# Designing a minibinder against an ArsR family regulator

The binder covers a largely helical surface of a bacterial ArsR family DNA-binding transcriptional regulator. This surface runs from the N-terminal helices, across a hydrophobic middle, to a long C-terminal helix, with charged side chains along its edges. All structures and binding outcomes here come from computation, and none has been measured.

Target sequence: MDDALRAVADPTRRAIMELVRDGERSAGELARNFPGISRPAVSQHLRVLADAGLVDVRRDGNRRLYALRPEGLDDAAGFIERMWSAQLRRLKEAVENE

Starting binder, 87 residues: PTFAELARENAKELAKSDSIFYKVAAQLLNFIVENESLLTKKQILRYLDKMEEAGDLYFSGGPLDGLFKLGETFNEAEKDAEEAANN

Folding the sequences together gives this model.
């Protein structure tokens, strides 16, 4: 299952995440940045991002505001950081030796 | 161990994390292994270099940028595998 990978692999969804990096926006506000895409398609992108834990939705009266969900991005720091470079180096060595 | 054996082992460990970054990294490693026969050694080394860069971005205070780098690396690997399969 690669749902999380597919969520971030789509260039439109990455562009949406950039637009909400520093603030909340409605689906309508986001849709104005993608004139070649229908409003229902933008809403579906937002659903995929929310399901992957990458954005949060908050109701503000009659509309929904979407924001980047930073907690999912920050919870892996520390111990794994040092192992990351070492593990990738081992993988590169394995490729080189084959 | 072979690259495939080591990569699948690493992907299993990464997938245990609640971090979206590590889950995406695990899925990318699995994709590379699943398509290893369609990818060159040089291509695989390039994806691994970009994954290392993604971690550098993530751990230096740019977690969204690190995640984007993983997604872009997948786009490249997927394109490369598709081209090999069609030729």
């Amino acid at each position: 299952m690669d749902d999380a990978l597919r969520a971030v692999a789509d260039p439109t969804r990455r562009a949406i995440m950039e637009l909400v990096r520093d603030g909340e926006r409605s689906a309508g506000e986001l849709a104005r940045n993608f004139p070649g895409i229908s409003r229902p398609a933008v809403s579906q992108h937002l659903r995929v991002l929310a399901d992957a834990g990458l954005v949060d939705v908050r109701r503000d009266g009659n509309r929904r505001l979407y924001a980047l969900r930073p907690e999912g991005l920050d919870d892996a720091a520390g111990f794994i950081e040092r192992m990351w470079s070492a593990q990738l180096r081992r993988l590169k060595e394995a490729v080189e030796n084959e | 161990p072979t690259f495939a054996e080591l990569a699948r082992e690493n992907a299993k460990e990464l997938a245990k994390s609640d971090s979206i970054f590590y889950k995406v990294a695990a899925q990318l490693l699995n994709f590379i292994v699943e398509n290893e026969s369609l990818l060159t050694k040089k291509q695989i080394l390039r994806y691994l270099d970009k994954m290392e860069e993604a971690g550098d971005l993530y751990f230096s205070g740019g977690p969204l940028d690190g995640l984007f780098k993983l997604g872009e690396t997948f786009n490249e690997a997927e394109k490369d595998a598709e081209e090999a399969a069609n030729n």

Mutations are always in the binder. Residues in three-letter form, such as Trp84, belong to the target unless marked as the binder's. Each round starts from, and is compared with, the best design so far.

## The C-terminal helix and the surrounding surface

Round 1 changes leucine 6 to valine and leucine 45 to phenylalanine. The first leucine lies against Arg90 and Leu91, the second against Lys92, Val95 and Glu96. Predicted affinity is about the same, so the starting design stays. Valine keeps its partners while phenylalanine leaves Val95, suggesting some latitude in hydrophobic shape here.

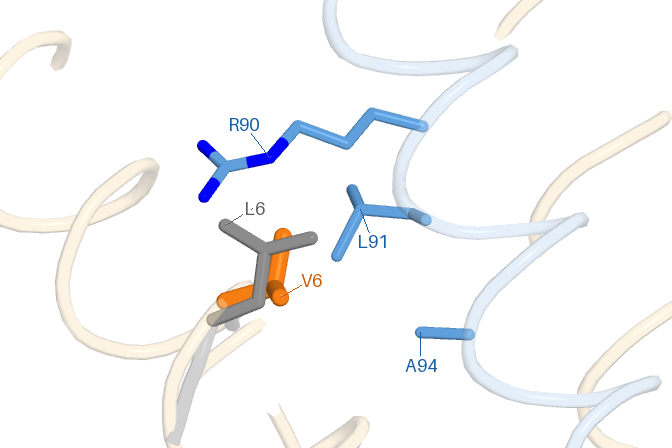
Leucine 6 to valine near Arg90 and Leu91, with the old side chain gray, the new one orange and target residues blue. Each close-up shows one of several predicted models, with close polar atoms joined by dashes; the text goes by what most predictions agree on, which may be fewer bonds.

Round 2 mutates leucine 29 to asparagine, aspartate 49 to leucine, proline 63 to alanine and leucine 64 to phenylalanine. The originals meet, respectively, Leu91, Lys92 through a salt bridge, Leu73, and Met17, Arg21 and Leu68. The variant is predicted to bind far more weakly and is dropped. It has no reliable modelled placement, so the cause cannot be traced.

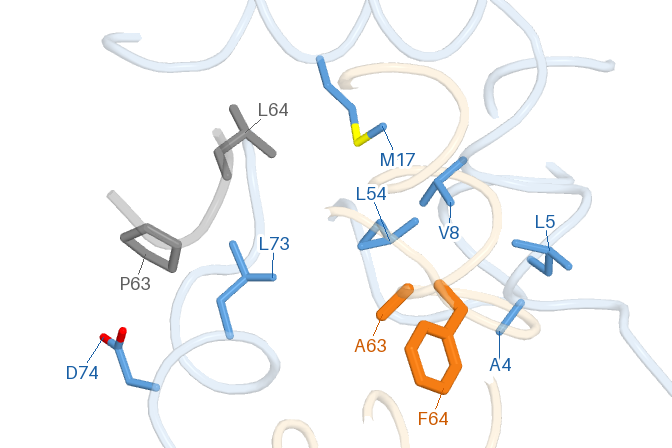
Leucine 64 to phenylalanine and proline 63 to alanine near Met17 and Leu73, overlaid on the earlier pose.

Round 3 combines phenylalanine 3 to tyrosine, leucine 6 to tryptophan, valine 24 to tryptophan and glutamate 78 to glutamine. The first two sit around Leu91, the valine touches Ala4, Leu5 and Val8, and the glutamate pairs with Arg6. Predicted affinity decreases sharply, and the set is discarded. The binding mode becomes uncertain, perhaps because the tryptophans crowd spaces fitted to smaller residues.

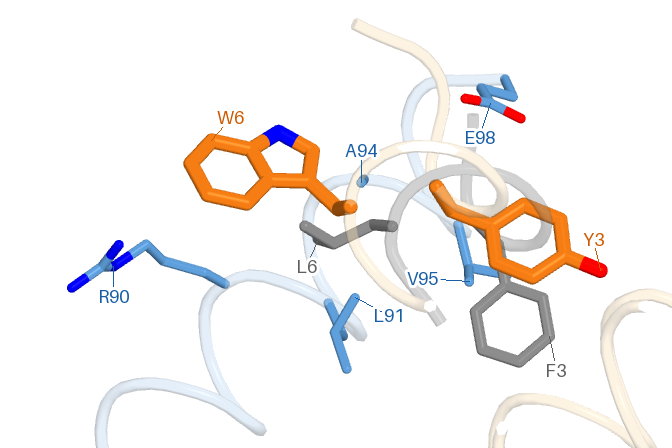
Phenylalanine 3 to tyrosine and leucine 6 to tryptophan beside Arg90, Leu91 and Val95.

Round 4 tries leucine 28 to phenylalanine and glutamate 72 to alanine, at positions that graze Leu5 and Arg14 respectively. Predicted binding holds level, and neither is kept. Both contacts remain marginal, which probably explains the indifference.

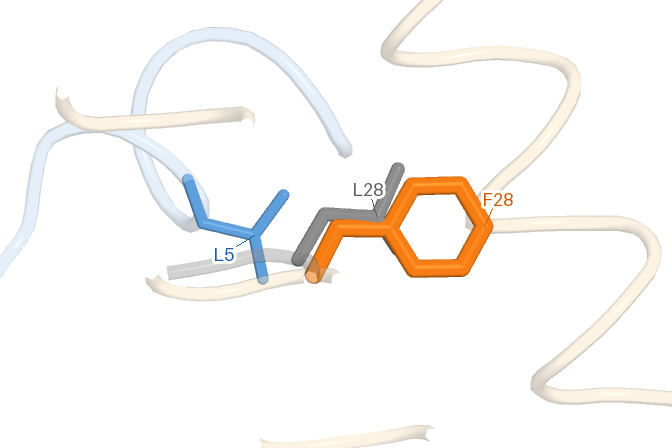
Leucine 28 to phenylalanine near Leu5.

In round 5, isoleucine 20 to serine accompanies glycine 71 to tyrosine. The isoleucine rests on Leu54, and the glycine skims Val8, Ala9 and Arg14. The pair is expected to reduce affinity greatly and is rejected. No dependable complex emerges; lost hydrophobic contact or crowding at the glycine could be responsible.

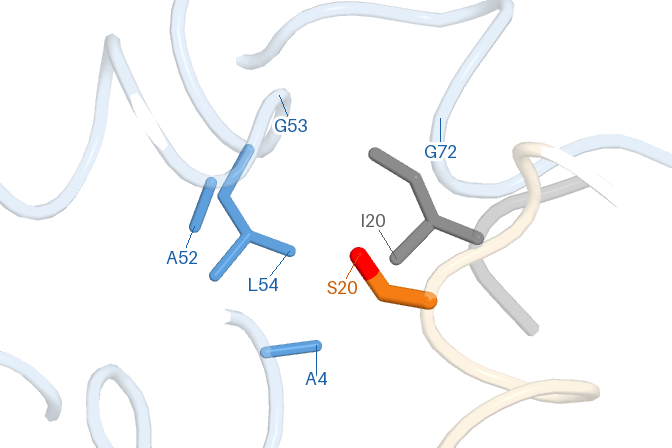
Isoleucine 20 to serine near Ala4, Leu54 and Gly72.

Round 6 changes glutamate 36 to serine, lysine 41 to glutamine, isoleucine 44 to leucine and aspartate 49 to asparagine. The glutamate sits near the like-charged Glu98, the lysine and isoleucine touch Val95, and the aspartate pairs with Lys92. Predicted affinity scarcely moves, and the starting design remains. Serine withdraws from the target, the Val95 contacts persist, and asparagine hydrogen-bonds to Lys92. These charges seem dispensable, unless their effects cancel.

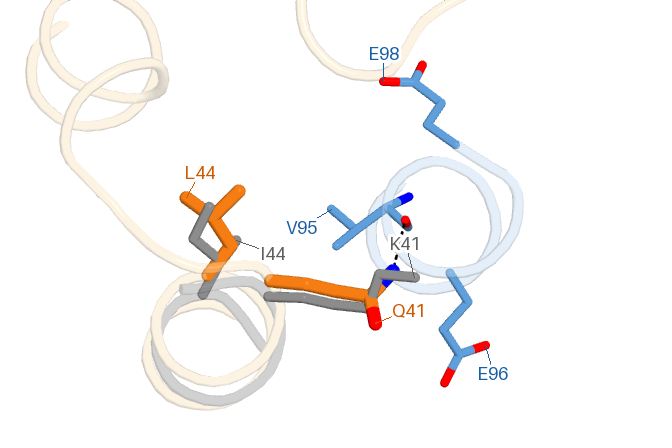
Lysine 41 to glutamine and isoleucine 44 to leucine beside Val95 and Glu98.

## The hydrophobic middle and its borders

Round 7 mutates tyrosine 22 to serine and tyrosine 58 to leucine. The former covers Ala76, Ile80 and Trp84, while the latter touches Leu73 and hydrogen-bonds to its backbone. The variant is predicted to bind more tightly and becomes the best design so far. Serine makes only faint contact, leucine meets Ala76, and the binder's Phe59 shifts from Trp84 to Ile80. Smaller side chains may let the helices settle better, though neither mutation is tested alone.

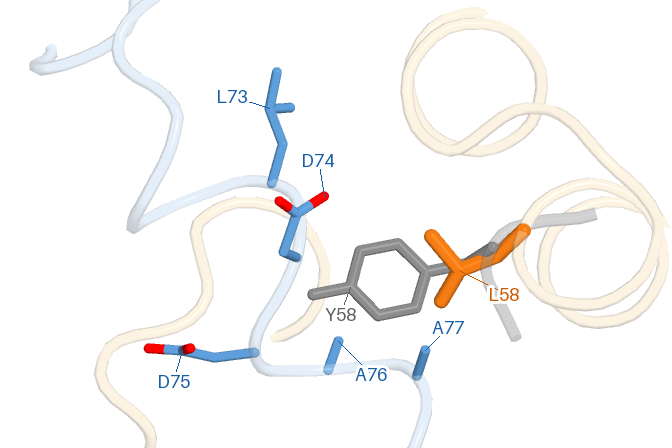
Tyrosine 58 to leucine near Leu73 and Ala76.

Round 8 pairs isoleucine 20 to methionine with glutamate 72 to tryptophan. The isoleucine now lies against Gly72, and the glutamate brushes Arg14. No real change in affinity is predicted, so both are left behind. Methionine also reaches Gly53 and Leu54, and tryptophan leans on Arg14, but added contact evidently need not help.

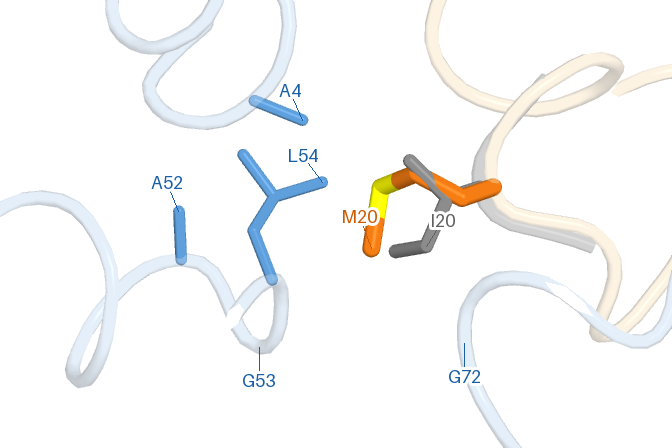
Isoleucine 20 to methionine beside Gly53, Leu54 and Gly72.

Round 9 tests leucine 28 to valine and glutamate 52 to alanine. The leucine touches Leu5, while the glutamate touches Leu88 and forms a salt bridge with Lys92. Expected affinity is similar, and the round 7 design stands. Both contacts fade and the bridge disappears, possibly tolerated because the binder's Asp49 is also placed to pair with Lys92.

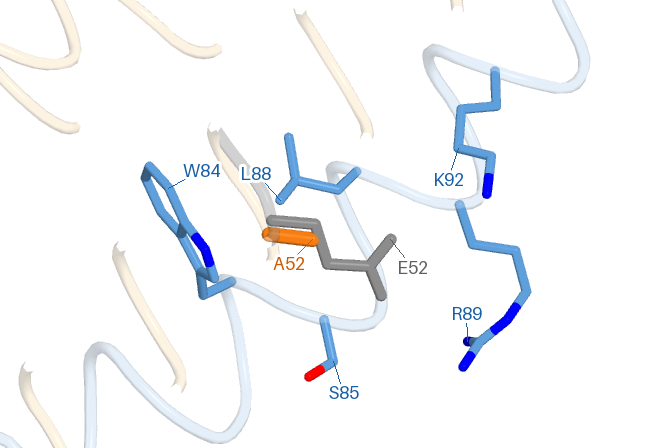
Glutamate 52 to alanine near Leu88 and Lys92.

## The N-terminal helices and neighbouring patches

Round 10 changes serine 19 to proline, in a loop against Ala76, and glutamine 27 to valine. The glutamine touches Asp2 and Leu5 and hydrogen-bonds to the backbone of Ala4 and Leu5. Predicted affinity decreases, and the pair is dropped. Proline adds Asp75 and valine adds Met1, but the hydrogen bonds vanish. That loss, or a stiffened loop, may be the cost.

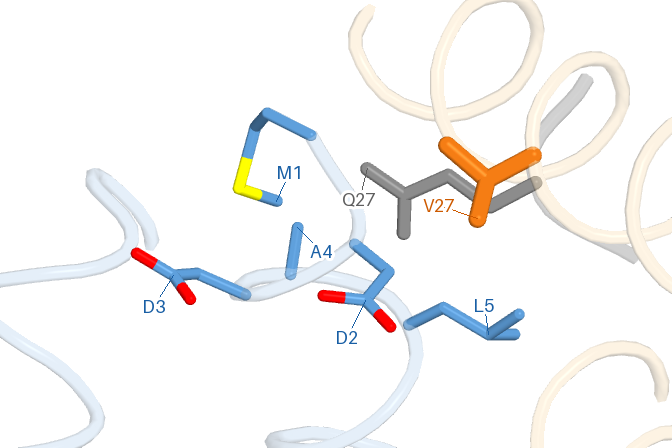
Glutamine 27 to valine beside Met1, Asp2, Ala4 and Leu5.

Round 11 brings leucine 6 to alanine and phenylalanine 74 to isoleucine. The leucine meets Arg90 and Leu91, and the ring covers Leu5, Arg6 and Ala9. This design is predicted to bind more weakly and is set aside. Alanine hardly reaches Leu91, and isoleucine trades Arg6 for Met1. Valine is tolerated at position 6, but alanine may be too small; the lost ring could also matter.

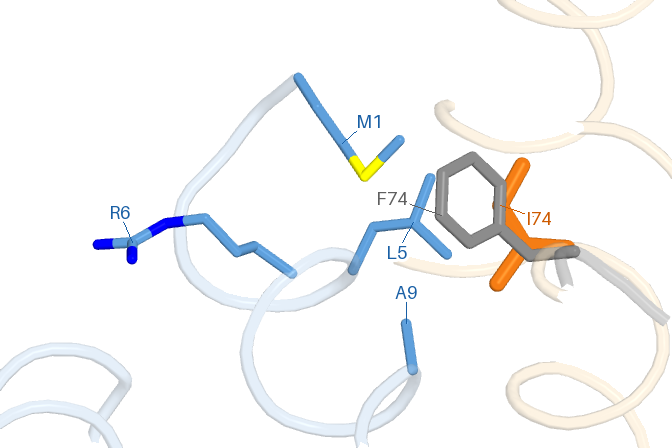
Phenylalanine 74 to isoleucine near Met1, Leu5, Arg6 and Ala9.

Round 12 makes leucine 28 to isoleucine and leucine 70 to tryptophan, both near Leu5, the latter only loosely. Predicted binding is essentially unchanged, and neither is retained. Isoleucine stays on Leu5, and tryptophan reaches Trp84 as the binder's Phe21 leaves it, perhaps an even exchange.

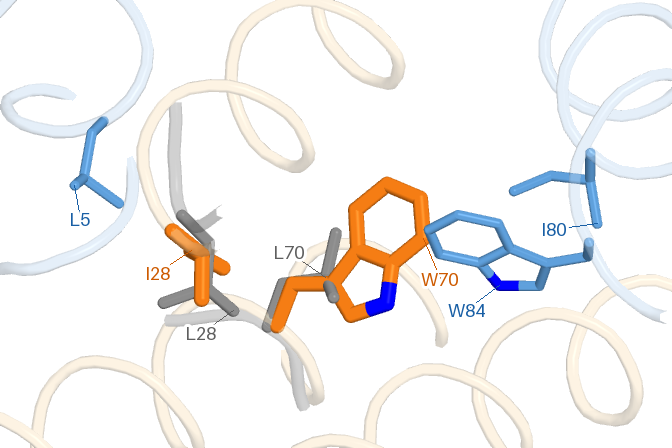
Leucine 70 to tryptophan and leucine 28 to isoleucine among Leu5, Ile80 and Trp84.

Round 13 mutates phenylalanine 59 to lysine and phenylalanine 68 to leucine. The first ring touches Ala77, Ile80 and Glu81, the second Arg14, Met17 and Glu18. The pair is expected to enhance affinity and is carried forward. Lysine lies against Glu81, leucine keeps Arg14 and Glu18, and the binder's Val24 gains Val8. These charged borders may suit flexible side chains better than rings, although no salt bridge to Glu81 appears.

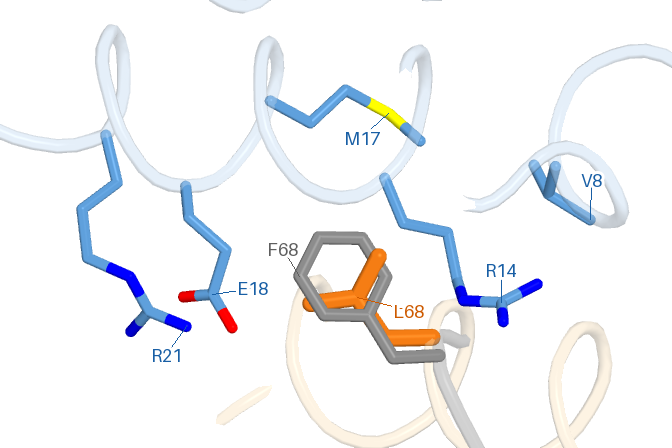
Phenylalanine 68 to leucine beside Arg14, Met17 and Glu18.

## Across the two ends of the interface

Round 14 combines asparagine 10 to leucine, phenylalanine 21 to histidine, leucine 28 to isoleucine and alanine 77 to valine. The asparagine hydrogen-bonds to Gln87, the phenylalanine touches Ile80, the leucine grazes Leu5, and the alanine has no lasting contact. Predicted affinity increases, making this the best design so far. Leucine 10 rests against Gln87, histidine spans Leu73 and Ile80, and the other two stay clear of the target. Better packing is plausible, but no single mutation can be credited.

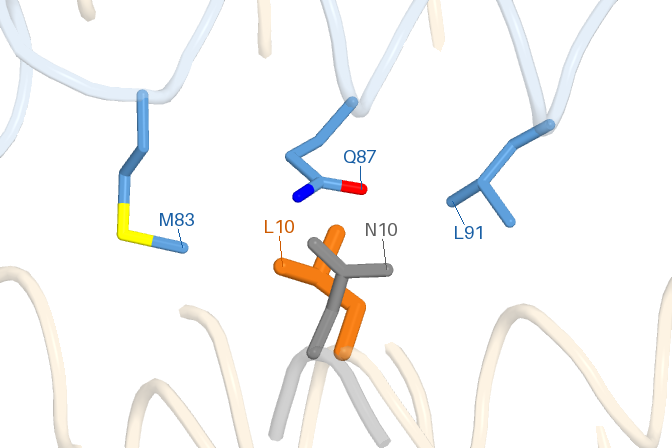
Asparagine 10 to leucine near Met83, Gln87 and Leu91.

Round 15 tries leucine 45 to valine and glycine 71 to leucine. Leucine 45 spans Lys92, Val95 and Glu96, while the glycine backbone hydrogen-bonds to Arg14. The variant is predicted to bind much more weakly and is rejected. Valine retains only Val95, and the new leucine presses against Val8 and Arg14 without the hydrogen bond. Together with round 5, this suggests little room at position 71, though neither round isolates it.

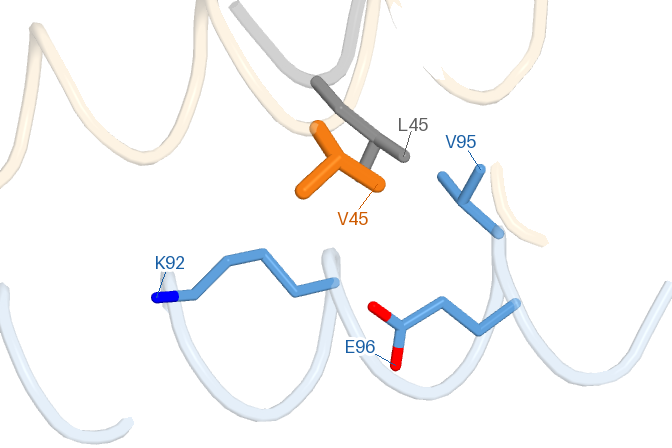
Leucine 45 to valine beside Lys92, Val95 and Glu96.

Round 16 changes leucine 64 to tyrosine and asparagine 75 to glutamate. The leucine sits among Met17, Arg21 and Leu68, and the asparagine hydrogen-bonds to Arg14 and the Ala9 backbone. These mutations are expected to reduce affinity and are not kept. Tyrosine leaves Arg21 for Leu73 and the Arg69 backbone. Glutamate forms a salt bridge with Arg14 but cannot donate a hydrogen bond to Ala9, which may outweigh the gain.

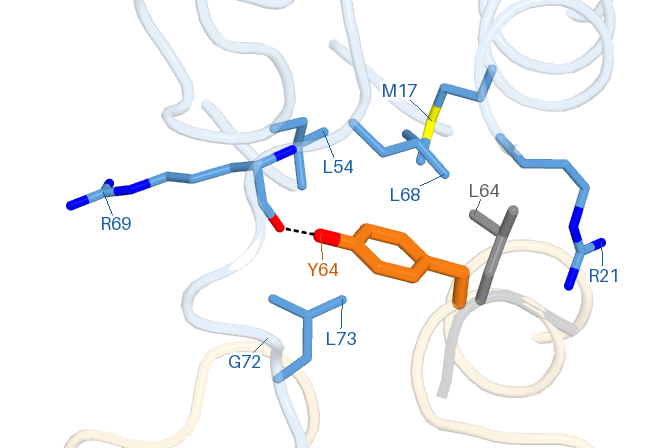
Leucine 64 to tyrosine among Met17, Arg21, Leu68, Arg69 and Leu73.

Round 17 pairs phenylalanine 3 to tyrosine with leucine 67 to glutamine. The ring touches Leu91 and Val95, and the leucine touches Val8 and Leu54. Predicted affinity decreases, and both are discarded. Tyrosine moves off Leu91 toward Ala94 and Glu98, while glutamine loses Leu54. Added polarity probably suits these hydrophobic patches poorly.

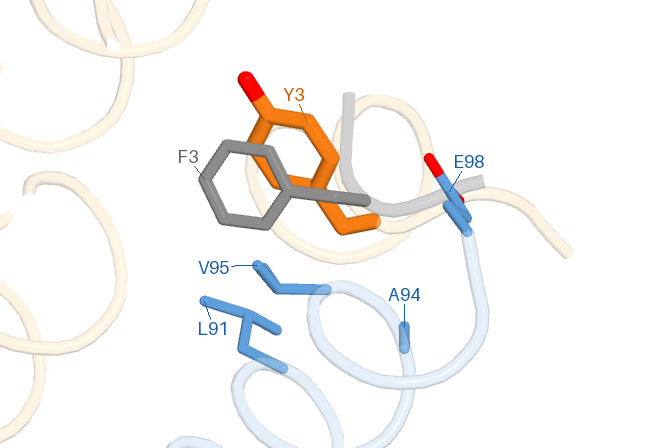
Phenylalanine 3 to tyrosine beside Leu91, Ala94, Val95 and Glu98.

## The whole interface

The best design overall comes from round 14 and carries the mutations of rounds 7, 13 and 14. It is predicted to bind far more tightly than the starting design, with a confidently modelled interface.

Final binder: PTFAELARELAKELAKSDSIHSKVAAQILNFIVENESLLTKKQILRYLDKMEEAGDLLKSGGPLDGLLKLGETFNEVEKDAEEAANN

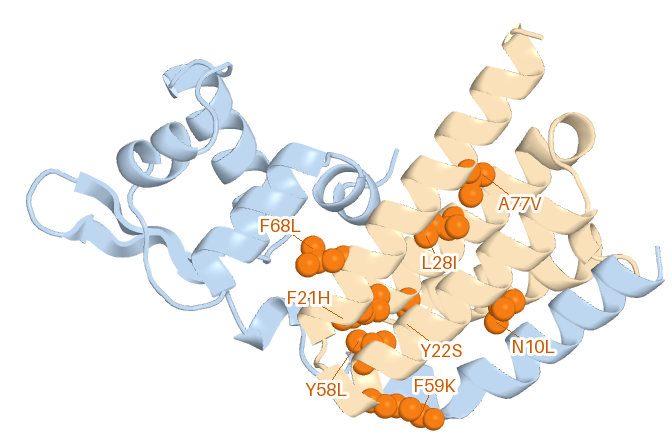
The final complex, with the target pale blue, the binder pale orange and side chains that differ from the start as orange spheres.

The predictions favor hydrophobic coverage at both ends of this surface, although each preference rests on combined mutations. Along the C-terminal helix, the binder's Phe3, Leu6, Leu10, Leu45 and Leu48 cover the stretch from Gln87 to Glu96, and its Ala25 and Met51 meet Trp84. At the other end, the binder's Ile20, Val24, Leu64, Leu67 and Phe74 cover Leu5, Val8, Met17 and Leu54.

Hydrogen bonds to the target backbone from the binder's Gln27 and Asn75 appear worth keeping, as does glycine at position 71. Smaller or more flexible residues are favored over the original rings at binder positions 21, 22, 58, 59 and 68. Position 28 is permissive, and either salt bridge to Lys92 seems expendable while the other remains. The predictions argue against bulk at positions 24 and 71, larger rings in place of leucine 64, very small or very large residues at 6, and polar replacements at 3, 20 and 67.